# Tuning a minibinder against the putative cysteine protease YraA

Target sequence: MSTLQSSTRLQGKKIAILATDGFEQSELLSPRDALLNAGADIDIVSVKEGEITGWDEDKWGEKVSVDKLVTNASASDYDALMLPGGLFNPDTLRQDKHAKAFIDGFFGAEKNKPVAAICHAPWLLAEINKLRDRTVTSFPSIKSDLINAGANWVDEEVSVDQGLVTSRSPADLEAFNAKFIEEILEGKHQAH

Starting binder sequence: SLLDYFRNGDLPEYLYDEFFQYYRYYYDDNISRSEFYRLGDEEIDRVLREFARRFPYTFEDYRI

Predicted structure:
Amino acid sequence: MSTLQSSTRLQGKKIAILATDGFEQSELLSPRDALLNAGADIDIVSVKEGEITGWDEDKWGEKVSVDKLVTNASASDYDALMLPGGLFNPDTLRQDKHAKAFIDGFFGAEKNKPVAAICHAPWLLAEINKLRDRTVTSFPSIKSDLINAGANWVDEEVSVDQGLVTSRSPADLEAFNAKFIEEILEGKHQAH
Amino acid sequence: SLLDYFRNGDLPEYLYDEFFQYYRYYYDDNISRSEFYRLGDEEIDRVLREFARRFPYTFEDYRI
């Protein structure tokens, strides 16, 4: 009988994944599966009810069920936030006031909850002005946007800055998932 | 021009991929990559300018 160590690492943790249509399919499904396998509870939070459809390379891909409409969600109900990329998903979300308010709730006056963002998803953090003096990575096309928002941009498969975990693309998902799980286990981090 | 950068292969690989995704998302989700590169200059120029206006920092280094 094998131990359940890996399946219980995040037991009792509740994680939000905020996404809408056009999310990069692997960047939602891979972290979701890693977190579920570690014992976490996951809610898919979105700006629409029902289902959202992923983008798989160059075409529409799988649908995932939405667990909570963002207008009915509160960051206070979650231990951490994961933001998948894609070109269209984060571009849509960064224009939505409820999505921005939900993300903002993970950043407190004294302590921040863990937040992971991959690919174009760091746009969302730039939009709510949470990147000043933070070390981050991202998909290269948004590098200048993040630098203009005050970030220290680096070209690394994963960057960890006091609970903020960022990565560039699907090739980085293994490191992204591992570091996000580690940050969740550490809990809240000092506010920047 | 930005069209000249596109046709000469002078854009980074990720911009070609993003522009292709943009075209499939808004114009023709069934176009093959080979068909996309064979689109006429007038259409590519129009759509590429639209794409660049939406993501201006992405294109700041190419001075369109």

All structures and binding effects described here are inferred by computation, and none has been observed experimentally.

## Glu18Asp, Phe20Trp, Asp29Glu and Thr58Val

What happens when these side chains change together? Binder Glu18, in helix 2, hydrogen-bonds to target His120 and Ser141 and lies against Phe139. Binder Phe20 rests on target Asp58, while loop residues Asp29 and Thr58 respectively graze target Trp60 and hydrogen-bond to the Ser141 backbone.

The variant underperforms the starting design in silico. It has no reliable modelled pose, so the contacts cannot show which mutation is responsible.

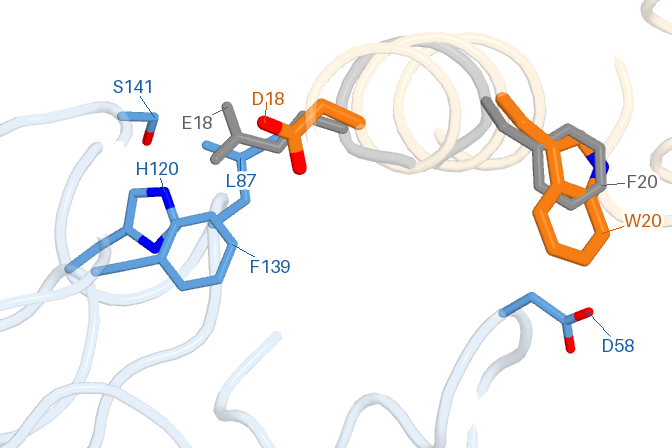
Glu18Asp and Phe20Trp, overlaid on the starting pose near target Asp58, His120 and Ser141, with old side chains gray, new ones orange and target residues blue. These views use one predicted model apiece and draw its polar contacts as dashes; the discussion ignores those that don't recur across predictions.

## Phe20Arg, Arg24Lys, Phe55Gln and Tyr57Ser

Can polar residues stand in for aromatic ones? Binder Phe20 and Arg24 both touch target Asp58, with Arg24 hydrogen-bonding to its backbone. In the binder's tail, Phe55 lies against target Leu87 and Trp123, and Tyr57 against Ser144, Asp145 and Asn148.

Predicted affinity is essentially unchanged, and the starting design stays. Arg20 forms a salt bridge with target Asp58, and Lys24 keeps the backbone bond while reaching target Trp55. Gln55 retains only target Trp123, whereas Ser57 hydrogen-bonds to target Asp145 and Asn148. New polar contacts may offset the lost aromatic packing.

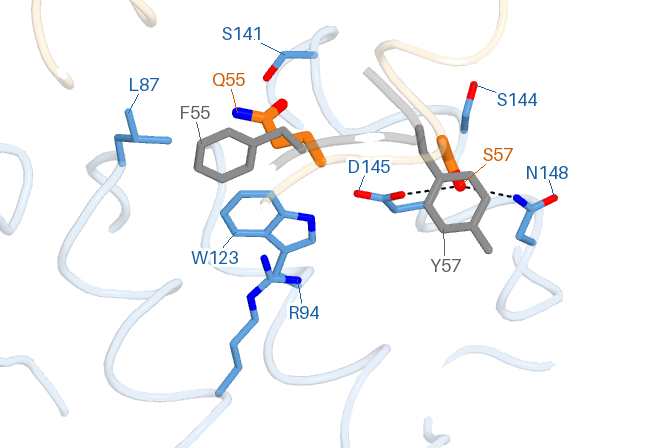
Phe55Gln and Tyr57Ser with target Leu87, Trp123, Ser144, Asp145 and Asn148.

## Gln21Thr

What does a shorter side chain do midway along helix 2? Binder Gln21 hydrogen-bonds to target Trp55 and packs against both that ring and Phe88.

The variant performs about as well in silico and is not adopted. Thr21 touches both rings without the hydrogen bond, and binder Glu18 trades target Phe139 for Leu87. Packing seems sufficient at position 21.

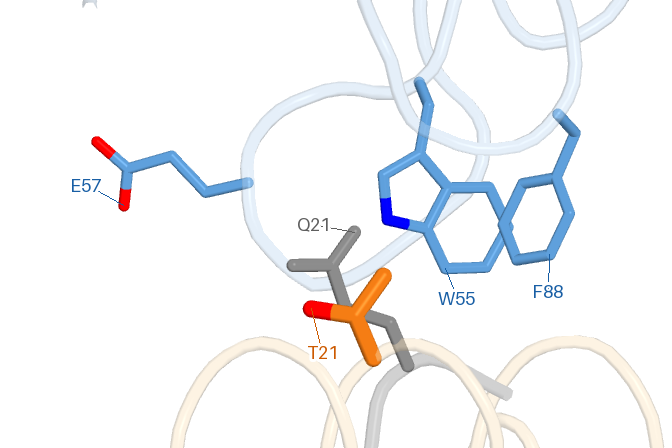
Gln21Thr beside target Trp55, Glu57 and Phe88.

## Glu18Asn, Phe20Val, Arg54Asn and Glu60Asn

How does the binder respond to fewer charges and one less ring? Its Glu18 bonds to target His120 and Ser141, and its Phe20 touches target Asp58. Arg54, in binder helix 4, forms a salt bridge with target Asp91, while binder Glu60 only brushes target Ser144.

The result is a predicted loss, with no dependable pose. Removing the charges at 18 and 54 is a plausible cause, though neither is tested alone here.

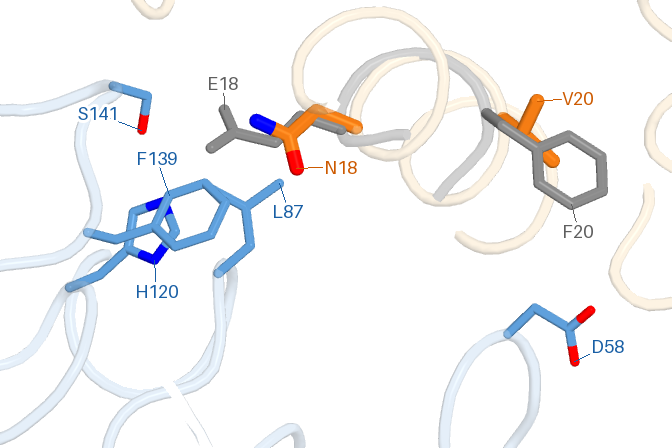
Glu18Asn and Phe20Val, overlaid on the starting pose near target Asp58, His120 and Ser141.

## Thr58Ile

Does the tail need this hydroxyl group? Binder Thr58 hydrogen-bonds to the backbone of target Ser141.

Predicted affinity holds roughly level, so the starting design remains. Ile58 packs against target Trp123 and Ser141, perhaps compensating for the missing bond. Elsewhere, binder Gln21 loses its hydrogen bond to target Trp55.

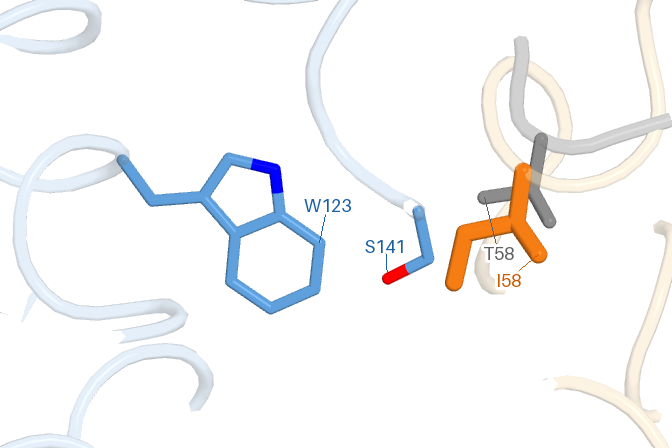
Thr58Ile next to target Trp123 and Ser141.

## Glu18Gln, Arg24Met, Tyr25Leu and Phe55Tyr

What follows from changes spread across the interface? Binder Glu18 bonds to target His120 and Ser141, and binder Arg24 to the backbone of target Asp58. The binder's Tyr25 lies against target Trp60 and Phe88, and its Phe55 against Leu87 and Trp123.

This combination is predicted to destabilize the complex, and its placement is uncertain. Lost charges, a lost ring or the added hydroxyl could each contribute.

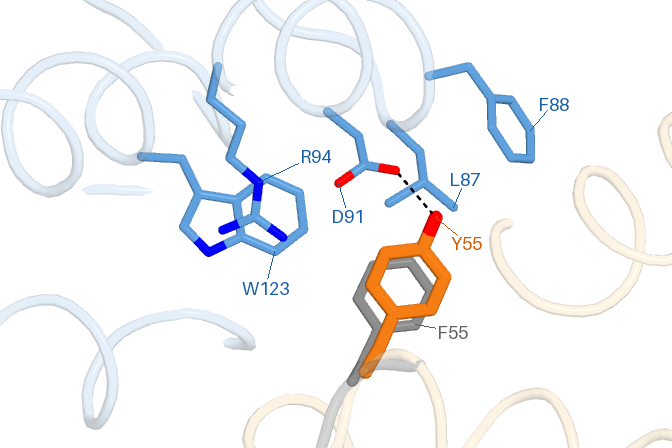
Phe55Tyr among target Leu87, Phe88, Asp91, Arg94 and Trp123.

## Arg54Ala

How much does this arginine contribute? Binder Arg54 reaches from helix 4 to form a salt bridge with target Asp91.

Predicted affinity decreases, and the model no longer settles on a pose. Alanine has neither the reach nor the charge to pair with aspartate, suggesting that the salt bridge helps anchor the binder.

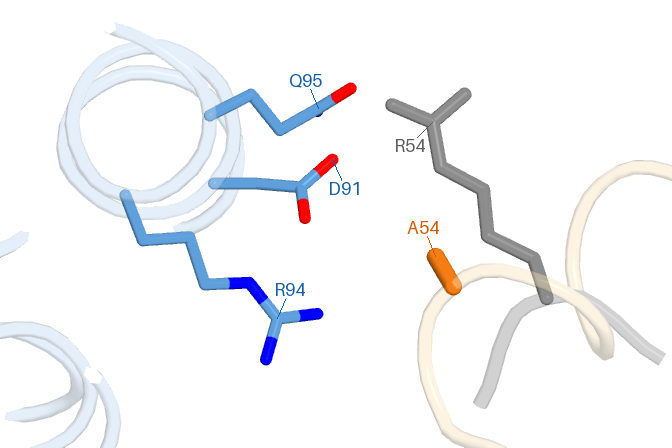
Arg54Ala near target Asp91, Arg94 and Gln95.

## Glu18Lys

What does a positive charge do at position 18? Binder Glu18 hydrogen-bonds to target His120 and Ser141 beside Phe139.

The mutation brings a predicted loss and leaves the pose unresolved. A carboxylate accepts hydrogen bonds, whereas lysine's charged amine only donates them, so this site probably prefers an acidic partner.

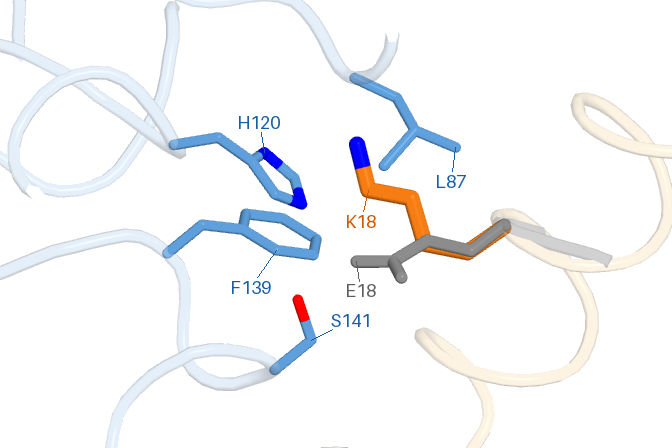
Glu18Lys, overlaid on the starting pose near target Leu87, His120, Phe139 and Ser141.

## Arg54Glu

Can a long acidic side chain serve in helix 4? Binder Arg54 pairs with target Asp91.

The variant underperforms in silico, without a trustworthy pose. Glutamate cannot form that salt bridge and may repel the aspartate. Together with the alanine result, this points to a need for positive charge.

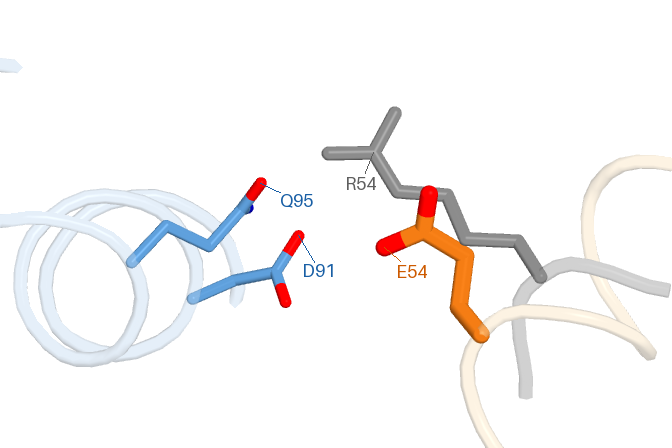
Arg54Glu with target Asp91 and Gln95.

## Tyr25Leu, Tyr57Leu, Thr58Leu and Glu60Ser

How do three leucines and a serine fare? Binder Tyr25 touches target Trp60 and Phe88. In the binder's tail, Tyr57 covers target Ser144, Asp145 and Asn148, Thr58 bonds to the Ser141 backbone, and Glu60 skims Ser144.

Predicted affinity falls, and no convincing pose emerges. Positions 57 and 58 have tolerated other replacements, so suspicion falls on Tyr25Leu, which may fit the target's rings poorly. The combination cannot prove that.

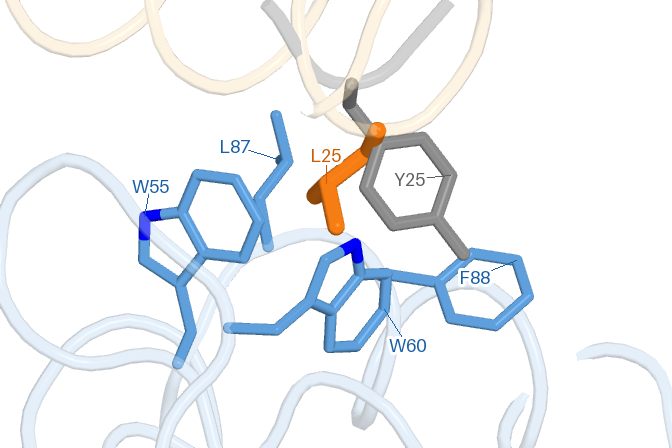
Tyr25Leu among target Trp55, Trp60, Leu87 and Phe88.

## Tyr14Arg, Arg24Tyr, Tyr25Arg and Glu60Gln

Can tyrosines and arginines be redistributed along helix 2? Binder Tyr14 rests on target Phe139, Pro140 and Ser141. The binder's Arg24 bonds to the target Asp58 backbone, its Tyr25 meets target Trp60 and Phe88, and its Glu60 has marginal contact with target Ser144.

The changes are predicted to destabilize the complex, with no well-defined pose. Placing charges against largely nonpolar patches at 14 and 25 may be costly, though the effects cannot be separated.

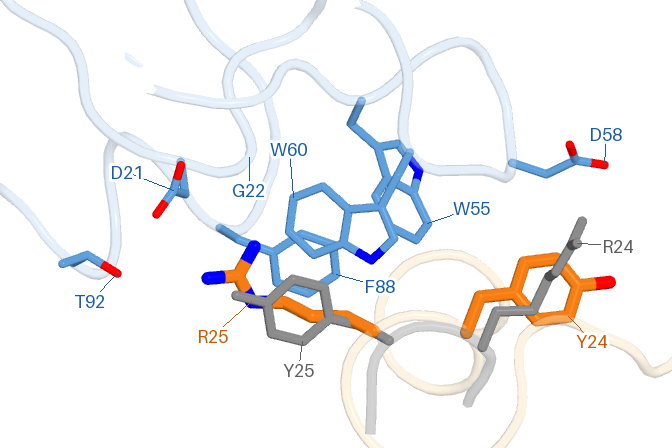
Tyr25Arg and Arg24Tyr, overlaid on the starting pose near target Trp55, Asp58, Trp60 and Phe88.

## Arg24Lys and Tyr57Asn

What comes of pairing a different base with a smaller tail residue? Binder Arg24 touches target Asp58 and bonds to its backbone, while binder Tyr57 lies across target Ser144, Asp145 and Asn148.

The pair gives a predicted gain and becomes the best design so far. Lys24 keeps the backbone bond and adds packing against target Trp55. Asn57 hydrogen-bonds to target Asp145, a sensible match for this polar patch. Either could explain the gain, which comes even though binder Gln21 loses its bond to target Trp55.

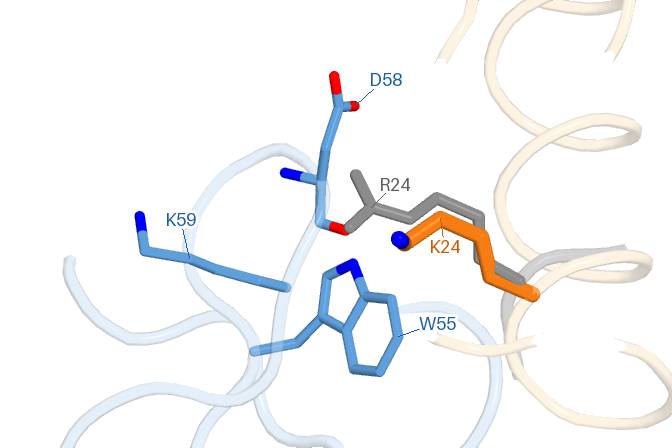
Arg24Lys beside target Trp55, Asp58 and Lys59.

## Tyr25Asn and Phe55Tyr

What happens when one ring is removed and another gains a hydroxyl? Binder Tyr25 packs against target Trp60 and Phe88, and binder Phe55 now touches target Leu87, Asp91 and Trp123.

Predicted affinity decreases sharply relative to the best design so far, and the pose is unreliable. Small, polar asparagine is probably a poor partner for aromatic rings, and the new hydroxyl may crowd its site. Either or both could be responsible.

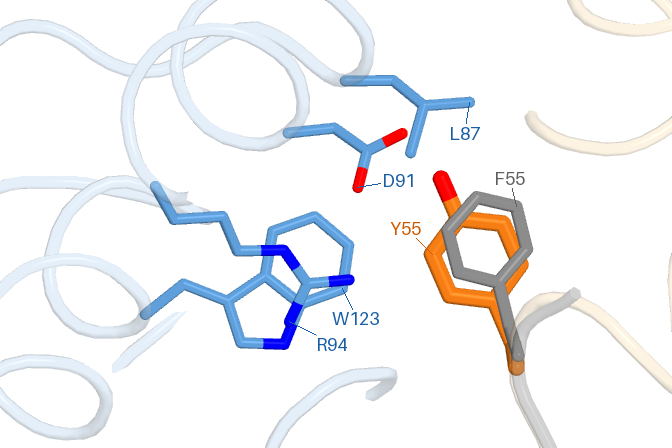
Phe55Tyr, overlaid on the earlier pose near target Leu87, Asp91, Arg94 and Trp123.

## Gln21Thr with Lys24 and Asn57 in place

How does this mutation behave in a different background? Binder Gln21 now packs against target Trp55 and Phe88 without a hydrogen bond.

Here it is predicted to stabilize the complex, and it is carried forward. Thr21 keeps both contacts, while binder Tyr25 gains target Trp55 and binder Tyr26 gains target Phe88. Binder Glu18 shifts from target Phe139 to Leu87, and binder Arg33 loses a salt bridge with target Asp58. With no hydrogen bond left to sacrifice at 21, the shorter residue may let the helix settle more favorably.

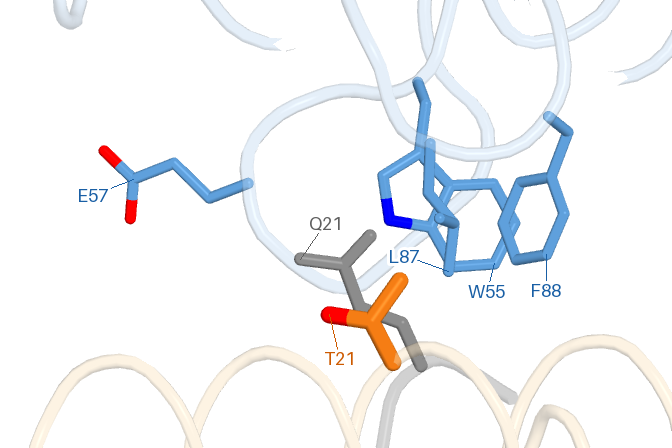
Gln21Thr with target Trp55, Glu57, Leu87 and Phe88.

## Tyr26Val

What does a compact, branched residue do here? Binder Tyr26, in helix 2, lies against target Phe88.

The variant outperforms the best design so far in silico and replaces it. Val26 scarcely reaches target Phe88, and binder Thr21 loses that contact, but binder Tyr22 and Arg54 now pack against the ring. Removing bulk may allow these residues a better fit.

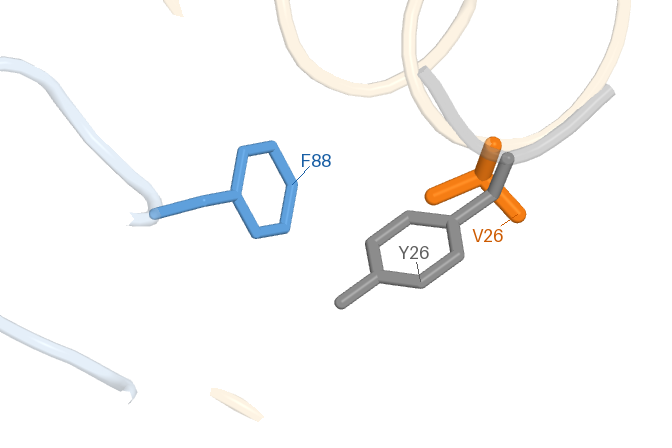
Tyr26Val near target Phe88.

## Tyr14Val and Tyr22Thr

Can other tyrosines in helix 2 shrink in the same way? Binder Tyr14 covers target Phe139, Pro140 and Ser141, and binder Tyr22 touches target Phe88.

The predicted loss is large, and no credible pose remains. Short side chains probably cannot span these surfaces, although the contribution of each mutation is unknown.

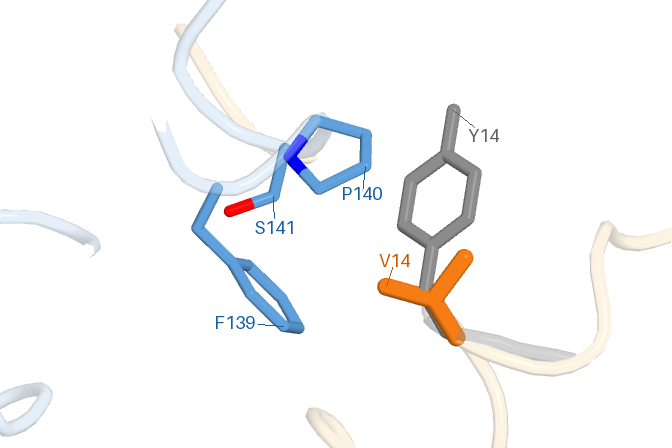
Tyr14Val, overlaid on the earlier pose near target Phe139, Pro140 and Ser141.

## Glu18Asp, Phe19Leu, Thr58Ile and Phe59Leu

What do a shorter acid and three aliphatic residues bring? Binder Glu18 bonds to target His120 and Ser141 and touches Leu87, while binder Thr58 now only grazes target Ser141. Binder Phe19 and Phe59 make no lasting target contact.

Predicted affinity increases, and all four mutations are kept. Asp18 preserves both hydrogen bonds and lies against target Phe139. Ile58 packs against target Trp123 and Ser141, and binder Leu15 also reaches Ser141. Neither new leucine makes steady contact. Added packing may explain the gain, but no single mutation can be credited. Glu18Asp also appeared in the first variant, so its companions or background evidently matter.

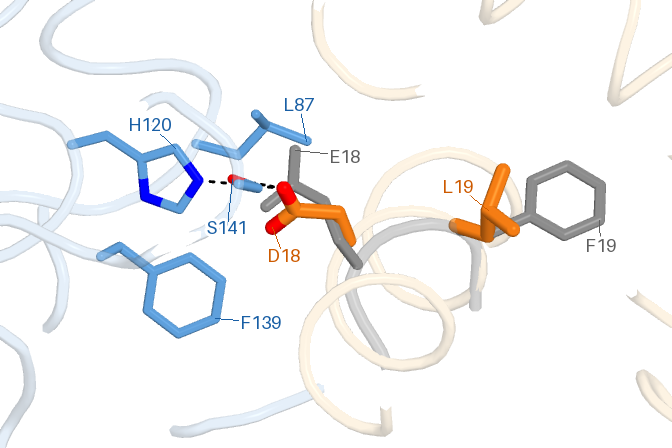
Glu18Asp and Phe19Leu with target Leu87, His120, Phe139 and Ser141.

## Tyr14Met, Leu15Phe, Phe20Gln and Tyr25His

How does helix 2 respond to a rearrangement of its rings? Binder Tyr14 covers target Phe139, Pro140 and Ser141, the last of which binder Leu15 also touches. Binder Phe20 meets target Asp58, and binder Tyr25 meets target Trp60 and Phe88.

The variant underperforms by a wide margin in silico, has no secure pose and is set aside. Losing the tyrosines at 14 and 25 is a plausible cause, consistent with earlier variants, though crowding by the new Phe15 is also possible.

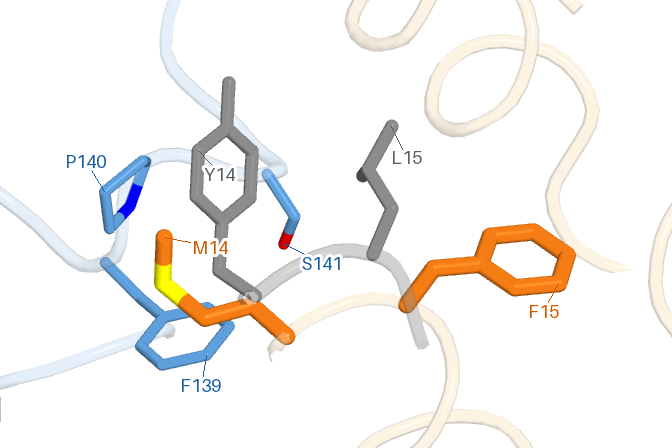
Tyr14Met and Leu15Phe, overlaid on the earlier pose near target Phe139, Pro140 and Ser141.

## The resulting design

The best design overall carries Glu18Asp, Phe19Leu, Gln21Thr, Arg24Lys, Tyr26Val, Tyr57Asn, Thr58Ile and Phe59Leu. It far outperforms the starting design in silico, and its interface is modelled with confidence.

Its sequence is: SLLDYFRNGDLPEYLYDDLFTYYKYVYDDNISRSEFYRLGDEEIDRVLREFARRFPNILEDYRI

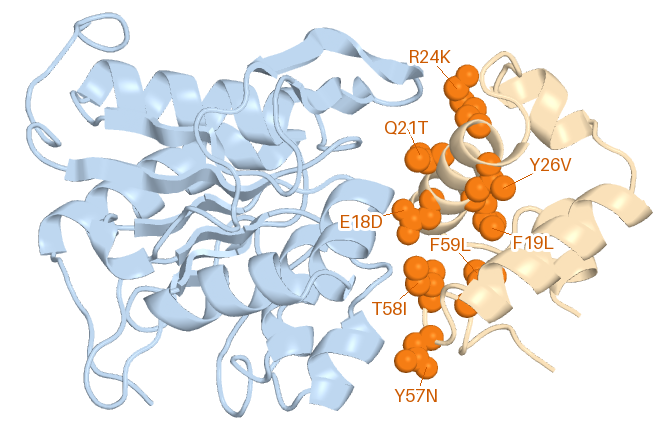
The complete complex, with the target pale blue, the binder pale orange and side chains that differ from the start shown as orange spheres.

## What this target wants from a binder

The predictions favor an interface carried by binder helix 2, Arg54 and the tail that follows it. Single mutations give the clearest evidence at two sites: an acid at binder position 18, facing target His120 and Ser141, and arginine at 54, paired with target Asp91. Lysine at 18 and alanine or glutamate at 54 each bring a predicted loss.

The predictions also favor keeping binder Tyr14 on target Phe139 and Pro140, and binder Tyr25 on target Trp60 and Phe88. Every variant replacing either underperforms in silico, although always with other mutations present. Around target Phe88, the favored arrangement combines binder Tyr22 with compact residues at 21 and 26, with the benefit of Thr21 depending on its background. Binder Lys24 suits the surface formed by target Trp55 and Asp58, while position 20 appears to accept phenylalanine or arginine.

In the tail, the favored design places Phe55 and Ile58 against target Trp123, with Asn57 hydrogen-bonding to target Asp145 and Glu60 to target Ser144. Tyrosine at binder position 55 appears only in variants with a predicted loss. Above all, the predictions argue against reversing the charge at 18 or 54, or giving up the tyrosines at 14 and 25.